# A nanobody against the ParE helices

The target is ParE, a plasmid stabilization system protein from Bacteroidales. The binder is a 118-residue nanobody.

Target sequence: MVIKWLAPSRQSLKDIVAYYKKEYAENAALKLITEIRTSVERLKEFPELAAVEPLLMSRDKTYRSLVVTKTYKVIYYIENDIINISDIWDCRQSPETNKKKIKE

Starting nanobody: QVKLEESGGGLVQAGGSLRLSCAASGRTFDILVAGWFRQTPGKERELVAAIGISYSGTHYADSVKGRFTISRDNAKSTVYLQMNSLKPEDTAVYYCAAILDDEYGAYWGPGTQVTVSS

Here is the predicted structure of the unmutated complex.
């Protein structure tokens, strides 16, 4: 299977980098983003590894959430043998804030 | 597209030294942070060292502090890891990684094997 990073997920990576750059802690950004990408790579072998995301069960696509760290999870769905990385959620934000980042 | 490639790995006796290089090529983008990870079979990758490009300084894992030095040559778009006083426990595949100012996330190379014999 092929991994595709959709626009909201790329924006989330950018926001993570911008936050840690501003805090003079770019090593934390490198560690976090590498952990995110390493976790996502495991989906090539185990595409249904993560559970269905309850907050998105009403949507047209079957969204799954892969826990990466204590505070981040990756939102994705599988379609046409493509693993579509839809967003990266910061679990410190409200469920409604995170849910709104995924278009109906 | 951006490509990272490691070199300088190999077999070395304990107490010896190696210098790893990570060359970035492709379209010109600013490297925001670069670093080295290592992985042994069956274990997760460990961040060994990182260097911030906006002058945020260097970071080292406790297990390598005082023995390893990360540096960068901006003119060559190359990041180095000088590894001194090597121990058998340092045996791993070493991966270079970088975050670029192209907003597409992190990049990493295919890795280079370092083997430290007793």
């Amino acid at each position: 299977m092929v991994i595709k990073w959709l626009a909201p997920s790329r924006q989330s990576l950018k926001d993570i980098v911008a936050y840690y750059k501003k805090e003079y802690a770019e090593n934390a950004a490198l560690k976090l983003i590498t952990e995110i990408r390493t976790s996502v790579e495991r989906l090539k072998e185990f595409p249904e590894l993560a559970a269905v995301e309850p907050l998105l069960m009403s949507r047209d696509k079957t969204y799954r959430s892969l826990v990466v760290t204590k505070t981040y999870k990756v939102i994705y769905y599988i379609e046409n043998d493509i693993i579509n990385i839809s967003d990266i959620w910061d679990c410190r934000q409200s469920p409604e804030t995170n849910k709104k980042k995924i278009k109906e | 597209q951006v490509k990272l490639e490691e070199s300088g790995g190999g077999l070395v006796q304990a107490g010896g030294s190696l210098r790893l290089s990570c060359a970035a090529s492709g379209r010109t983008f600013d490297i925001l942070v670069a670093g080295w990870f290592r992985q042994t079979p069956g274990k997760e990758r460990e961040l060994v060292a990182a260097i911030g490009i906006s002058y945020s300084g260097t970071h080292y894992a406790d297990s390598v502090k005082g023995r390893f030095t990360i540096s960068r040559d901006n003119a060559k778009s190359t990041v180095y890891l000088q590894m001194n006083s090597l121990k058998p426990e340092d045996t791993a595949v070493y991966y270079c990684a970088a975050i670029l100012d192209d907003e597409y996330g992190a990049y990493w190379g295919p890795g280079t094997q370092v083997t430290v014999s007793s």

The site lies on two helical stretches of ParE, R10 to K21 and E26 to T38, with Y24 in the loop between them. Hydrophobic V17, A29, L30 and I33 sit among charged residues such as R10, K14, K21, E26 and R37. At the start, the nanobody's CDR2 meets target E26 and N27, its CDR3 reaches across both helices, and its framework residues F37 and W108 rest around target T34.

Every structure and effect described here is a prediction, with no binding measurements behind it. Numbering runs sequentially along each chain and follows no antibody scheme. Each trial mutates the template, meaning the best nanobody so far, and is compared with it.

## CDR1, CDR2 and the ends of CDR3

Trial 1, L32R in CDR1, is predicted to impair binding. The leucine only grazes target V17, K21 and E26, and the arginine variant cannot be placed with confidence. A positive charge could pair with E26, but it may also be repelled by K21.

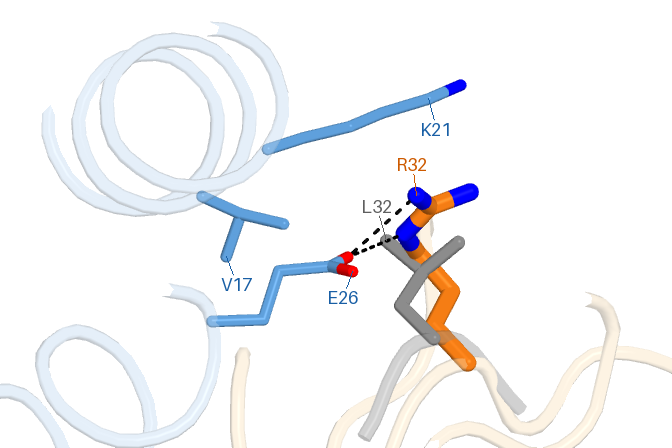
L32R near target V17, K21 and E26, with the old side chain in gray, the new one in orange and target residues in blue. Dashes in these pictures mark polar contacts in a single prediction; the description keeps to bonds found in a majority of the models.

Trial 2 makes H59R in CDR2, for a large predicted loss. The histidine lies against target N27, whereas arginine leaves the binding mode uncertain. Its length and charge may be hard to accommodate beside this small, neutral amide.

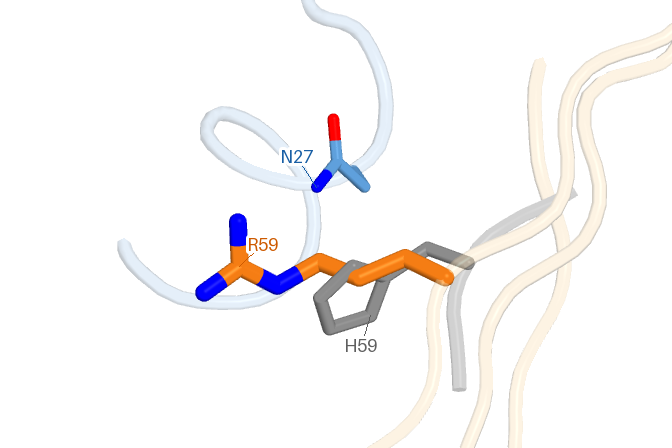
H59R beside target N27.

In trial 3, Y107F in CDR3 is predicted to be neutral. Neither ring makes a lasting contact with ParE, so the hydroxyl appears dispensable. Elsewhere, the nanobody's I99 slips off target A29 and its W108 off target T38, at no evident cost.

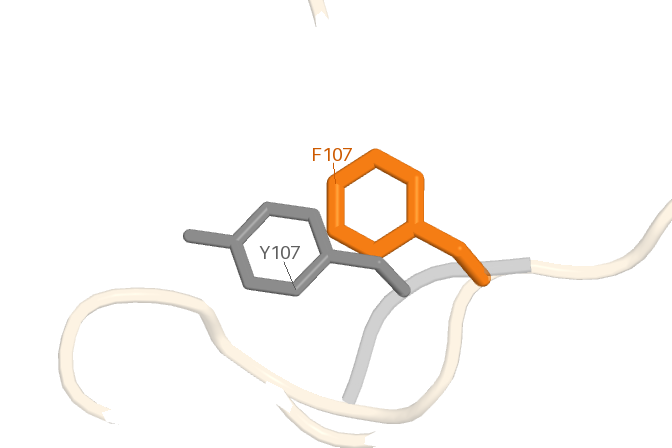
Y107F, with no target residue close enough to be drawn.

Trial 4, S54N+A98L, ranks lower. In the template, S54 of CDR2 hydrogen-bonds to target E26, and A98 of CDR3 brushes target L30. The variant has no reliable placement. Both new side chains are larger, and either could disturb the fit.

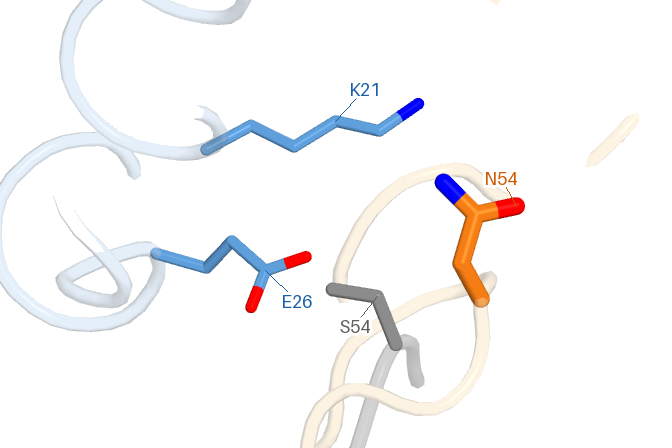
S54N near target K21 and E26.

## CDR3 across the two helices

Trial 5, E103L in CDR3, leaves the ranking essentially unchanged. The glutamate has no stable partner at this stage, while leucine leans on target K14. The nanobody's L47 also reaches target K31, and its W108 leaves target T38. These exchanges bring no net benefit, and the starting design remains the template.

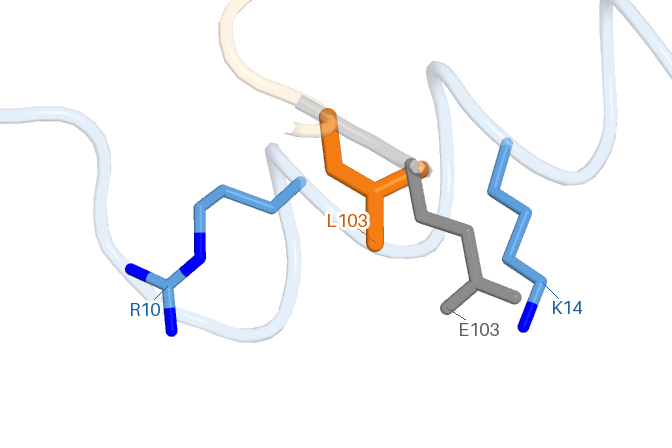
E103L near target R10 and K14.

Trial 6, I99L in CDR3, is predicted to improve binding greatly and becomes the template. Isoleucine contacts target V17, A29, L30 and I33. Leucine keeps V17, A29 and L30 but exchanges I33 for E26. Further along the loop, D101 now rests on target V17 and E103 forms a salt bridge with target R10, while A50 of CDR2 leaves target N27. The two side chains are equal in size and differ in where they branch, so the gain probably comes from shape: leucine seems to let CDR3 settle better against both helices.

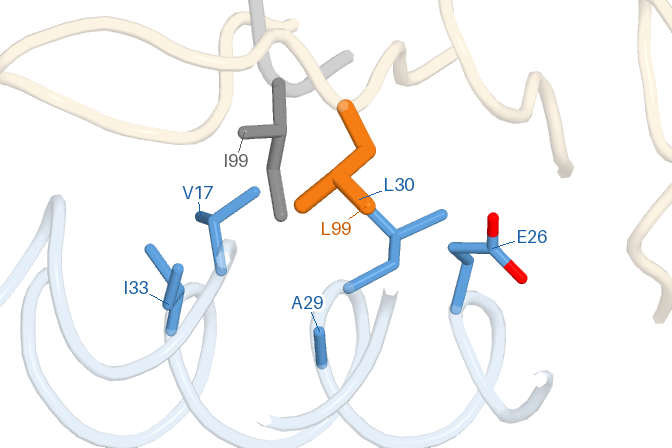
I99L among target V17, E26, A29, L30 and I33.

Trial 7 pairs L99Y+G105P in CDR3 and ranks far lower. L99 occupies the hydrophobic patch between the helices, and G105 passes lightly over target V17 and I33. With both replaced, no dependable complex emerges. Tyrosine may be too bulky for the patch, or proline may forbid a backbone shape that glycine allows.

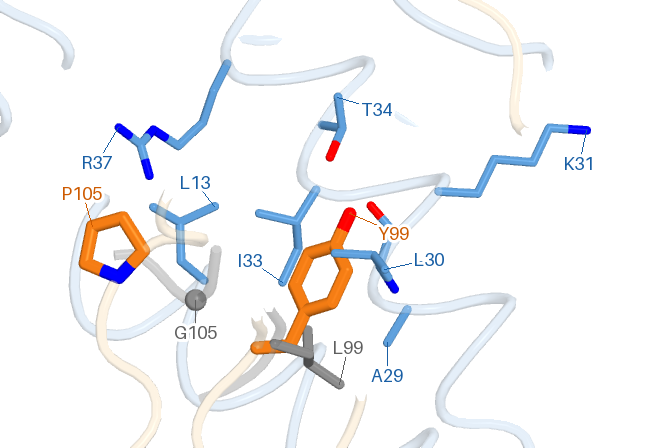
L99Y+G105P laid onto the template's pose, with target L13, A29, L30, K31, I33, T34 and R37.

## The charged borders of the site

Trial 8, Y55R+Y104R, is predicted to be beneficial, and both mutations enter the template. In CDR2, Y55 simply lies against target E26. Arginine forms a salt bridge with that glutamate, hydrogen-bonds to the backbone of target K21 and rests on target Y24. The nanobody's H59 also gains a hydrogen bond to target N27.

In CDR3, Y104R gives up packing against target W5 and R10. It keeps a backbone hydrogen bond to target R37 but brings a like charge close to it. The contacts make R55 the likelier source of the gain, although neither mutation is tested alone.

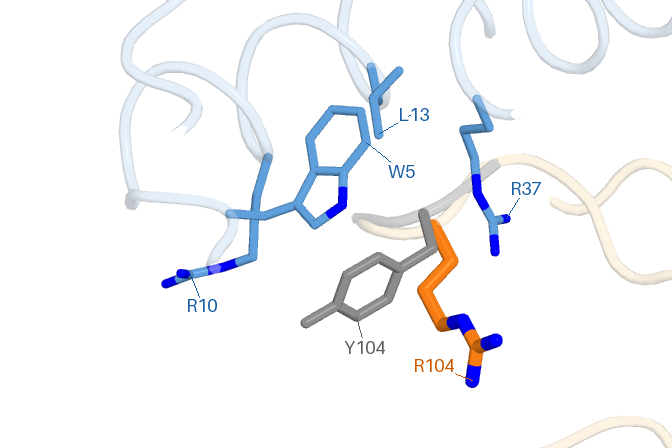
Y104R with target W5, R10, L13 and R37.

Trial 9, L99M+E103R in CDR3, gives a large predicted loss. The template's leucine packing and its salt bridge to target R10 give way to an unresolved binding mode. Arginine at 103 would face another positive charge, and flexible methionine may fill the patch less well. Their effects cannot be separated.

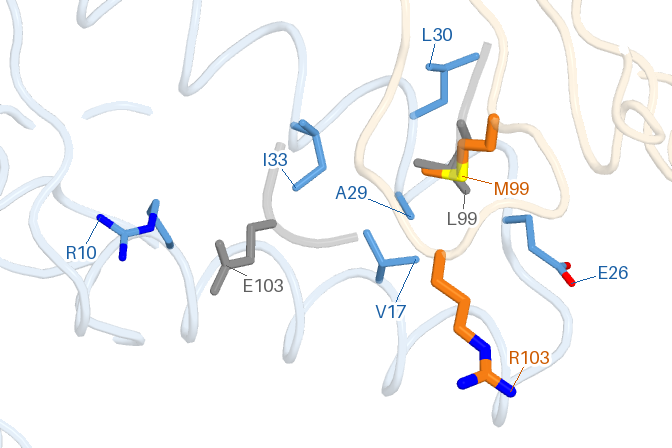
L99M+E103R laid onto the template's pose, with target R10, V17, E26, A29, L30 and I33.

In trial 10, L32Q+L100D is predicted to be strongly deleterious. L32 of CDR1 now lies against target K21, and L100 of CDR3 skims target V17. The model cannot settle on a position for the variant. Both mutations replace leucine with a polar side chain, which might weaken packing against ParE or within the nanobody's loops.

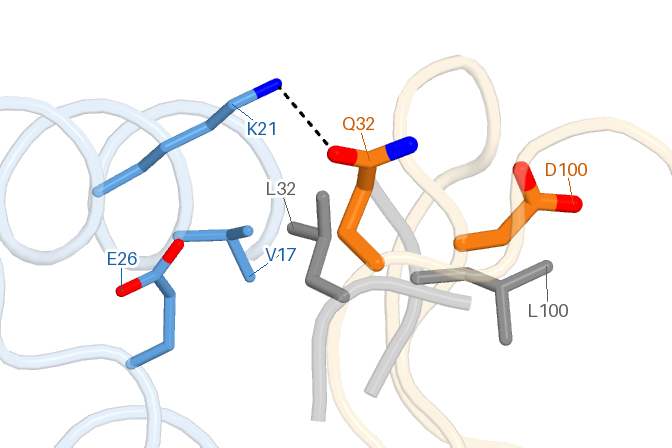
L32Q+L100D near target V17, K21 and E26.

Trial 11, E103D in CDR3, ranks about level with the template and is not adopted. Aspartate preserves both the packing and the salt bridge with target R10, suggesting that either acid can reach it. The nanobody's H59 loses its hydrogen bond to target N27 without an apparent penalty.

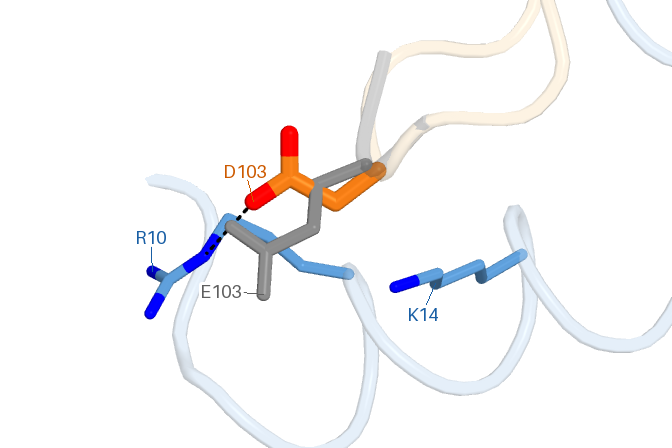
E103D near target R10 and K14.

## CDR3 and its neighbors over the hydrophobic patch

Trial 12, G105D in CDR3, is predicted to impair binding severely. Glycine sits just above target V17 and I33, whereas aspartate makes only a glancing contact with target R37 and no salt bridge. The nanobody's A97, L99 and D101 lose contact with target L30, E26 and V17, respectively. Its L32, V33 and A50 pick up target E26, L30 and N27. A charged side chain this close to the hydrophobic surface probably pushes CDR3 out of position.

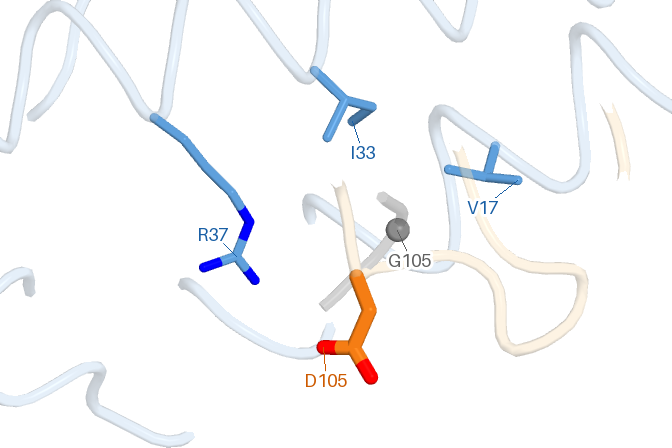
G105D near target V17, I33 and R37.

Trial 13, H59S+L99K, ranks much lower. H59 of CDR2 packs against and hydrogen-bonds to target N27, and L99 of CDR3 covers target V17, A29 and L30. The variant finds no trustworthy docking arrangement. Burying a lysine in that patch is a plausible cause, though the shorter serine may contribute.

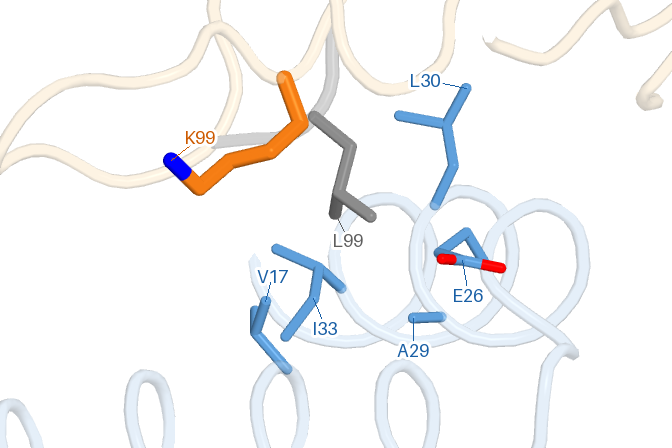
L99K laid onto the template's pose, with target V17, E26, A29, L30 and I33.

Trial 14 introduces E103Y in CDR3, and the predicted loss is large. Tyrosine still lies against target R10 but cannot form the salt bridge. The nanobody's L99 shifts from target E26 to I33, its A97 leaves target L30, and its V33 and A50 gain target L30 and N27. Leucine was tolerated at 103 before the salt bridge existed, so the acid may matter only in the arrangement that follows I99L. The ring's bulk could also be at fault.

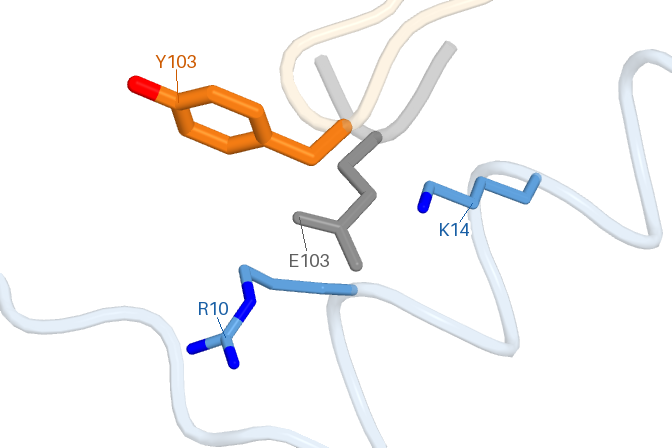
E103Y near target R10 and K14.

Trial 15, L100V+D101I in CDR3, ranks higher and is carried forward as the template. Valine, like leucine, only brushes target V17. At 101, aspartate contacts V17 and forms a salt bridge with target K21, while isoleucine spreads over target K14, V17 and A18. The nanobody's W108 gains target I33, its H59 leaves target N27, and its A106 loses a backbone hydrogen bond to target R37. Broader nonpolar packing at 101 may outweigh an exposed salt bridge, but a contribution from V100 cannot be excluded.

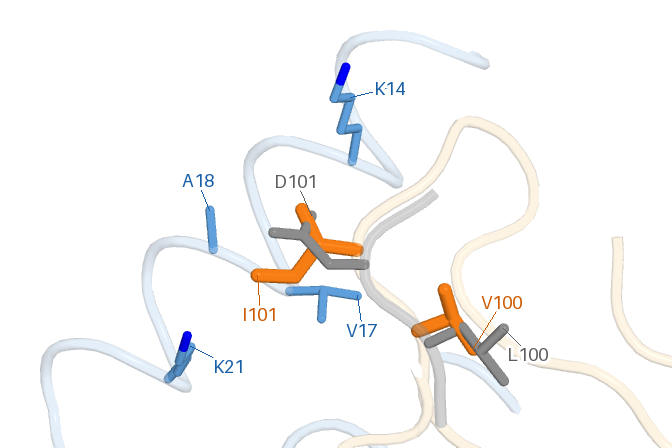
L100V+D101I with target K14, V17, A18 and K21.

## The CDR loops around the rim

Trial 16, R55H+A106I, is predicted to be markedly deleterious. In CDR2, histidine loses the arginine's interactions with target K21 and Y24, and only a faint contact replaces the salt bridge to target E26. In CDR3, isoleucine adds target L30 to the I33 contact that alanine makes. Meanwhile, the nanobody's A97 loses target L30, and its W108 loses target I33 and a hydrogen bond to T34. Its V33 and L99 gain target N27 and I33. Either the lost arginine interactions or crowding at 106 could explain the result.

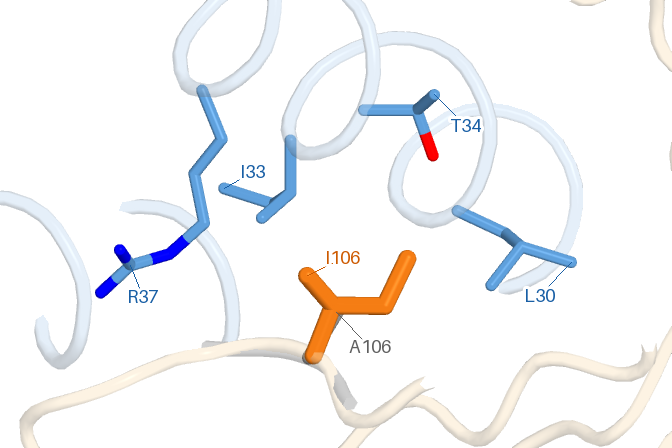
A106I with target L30, I33, T34 and R37.

Trial 17, L32D in CDR1, ranks far below the template. Leucine rests on target K21, and the aspartate variant has no well-defined bound position, despite the chance to pair with that lysine. Since arginine also ranks lower, as does the pair containing glutamine, this position probably favors a nonpolar side chain over either charge.

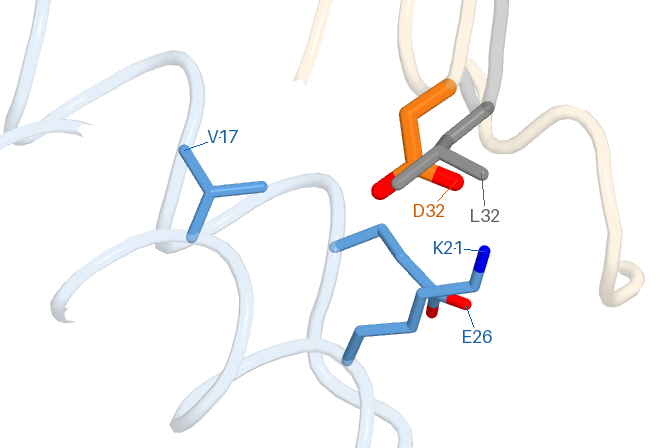
L32D near target V17, K21 and E26.

Trial 18, D102L in CDR3, brings a steep predicted loss. The aspartate is only loosely in touch with target R10, L13 and K14, yet the leucine variant cannot be docked convincingly. Those contacts do not explain so large an effect. The acid may shape the loop or complement the nearby positive charges.

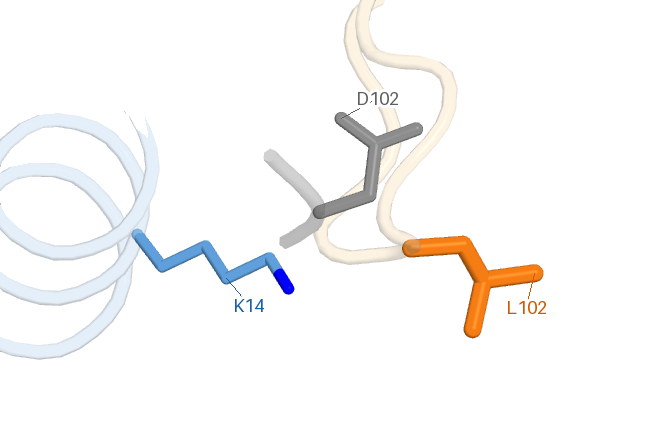
D102L near target K14.

## The resulting interface

The best design is the one from trial 15, carrying Y55R+I99L+L100V+D101I+Y104R. It ranks far higher than the starting nanobody, and its interface is predicted with confidence.

Final nanobody: QVKLEESGGGLVQAGGSLRLSCAASGRTFDILVAGWFRQTPGKERELVAAIGISRSGTHYADSVKGRFTISRDNAKSTVYLQMNSLKPEDTAVYYCAALVIDERGAYWGPGTQVTVSS

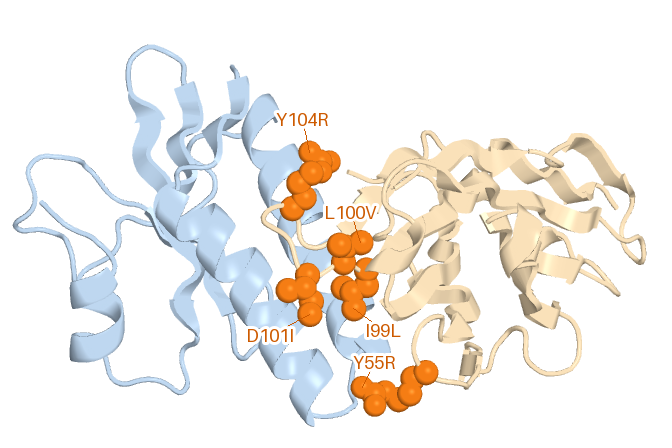
The whole final complex, with the target in pale blue, the nanobody in pale orange and the side chains that differ from the start as orange spheres.

## What ParE wants from a binder

The predictions favor a close nonpolar fit across the two helices. Leucine at nanobody position 99 is the best-supported choice, covering target V17, A29 and L30 and reaching E26. Isoleucine ranks far lower there, as do the pairs containing tyrosine, methionine or lysine. I101, introduced together with V100, extends the packing over target K14, V17 and A18. The nanobody's small A97 and A106 meet target L30 and I33, while its aromatic F37 and W108 cover the helix from L30 to R37.

At the borders, the models favor complementary charges: arginine at nanobody position 55 for target E26, and glutamate or aspartate at 103 for target R10. The nanobody's R104 holds target R37 through its backbone, and there is no separate evidence that its positive charge helps.

The predictions argue against charged replacements for the nanobody's L32, arginine at 59, tyrosine at 103, leucine at 102 and aspartate at 105. L32, D102 and G105 look worth keeping even though their direct contacts with ParE are modest.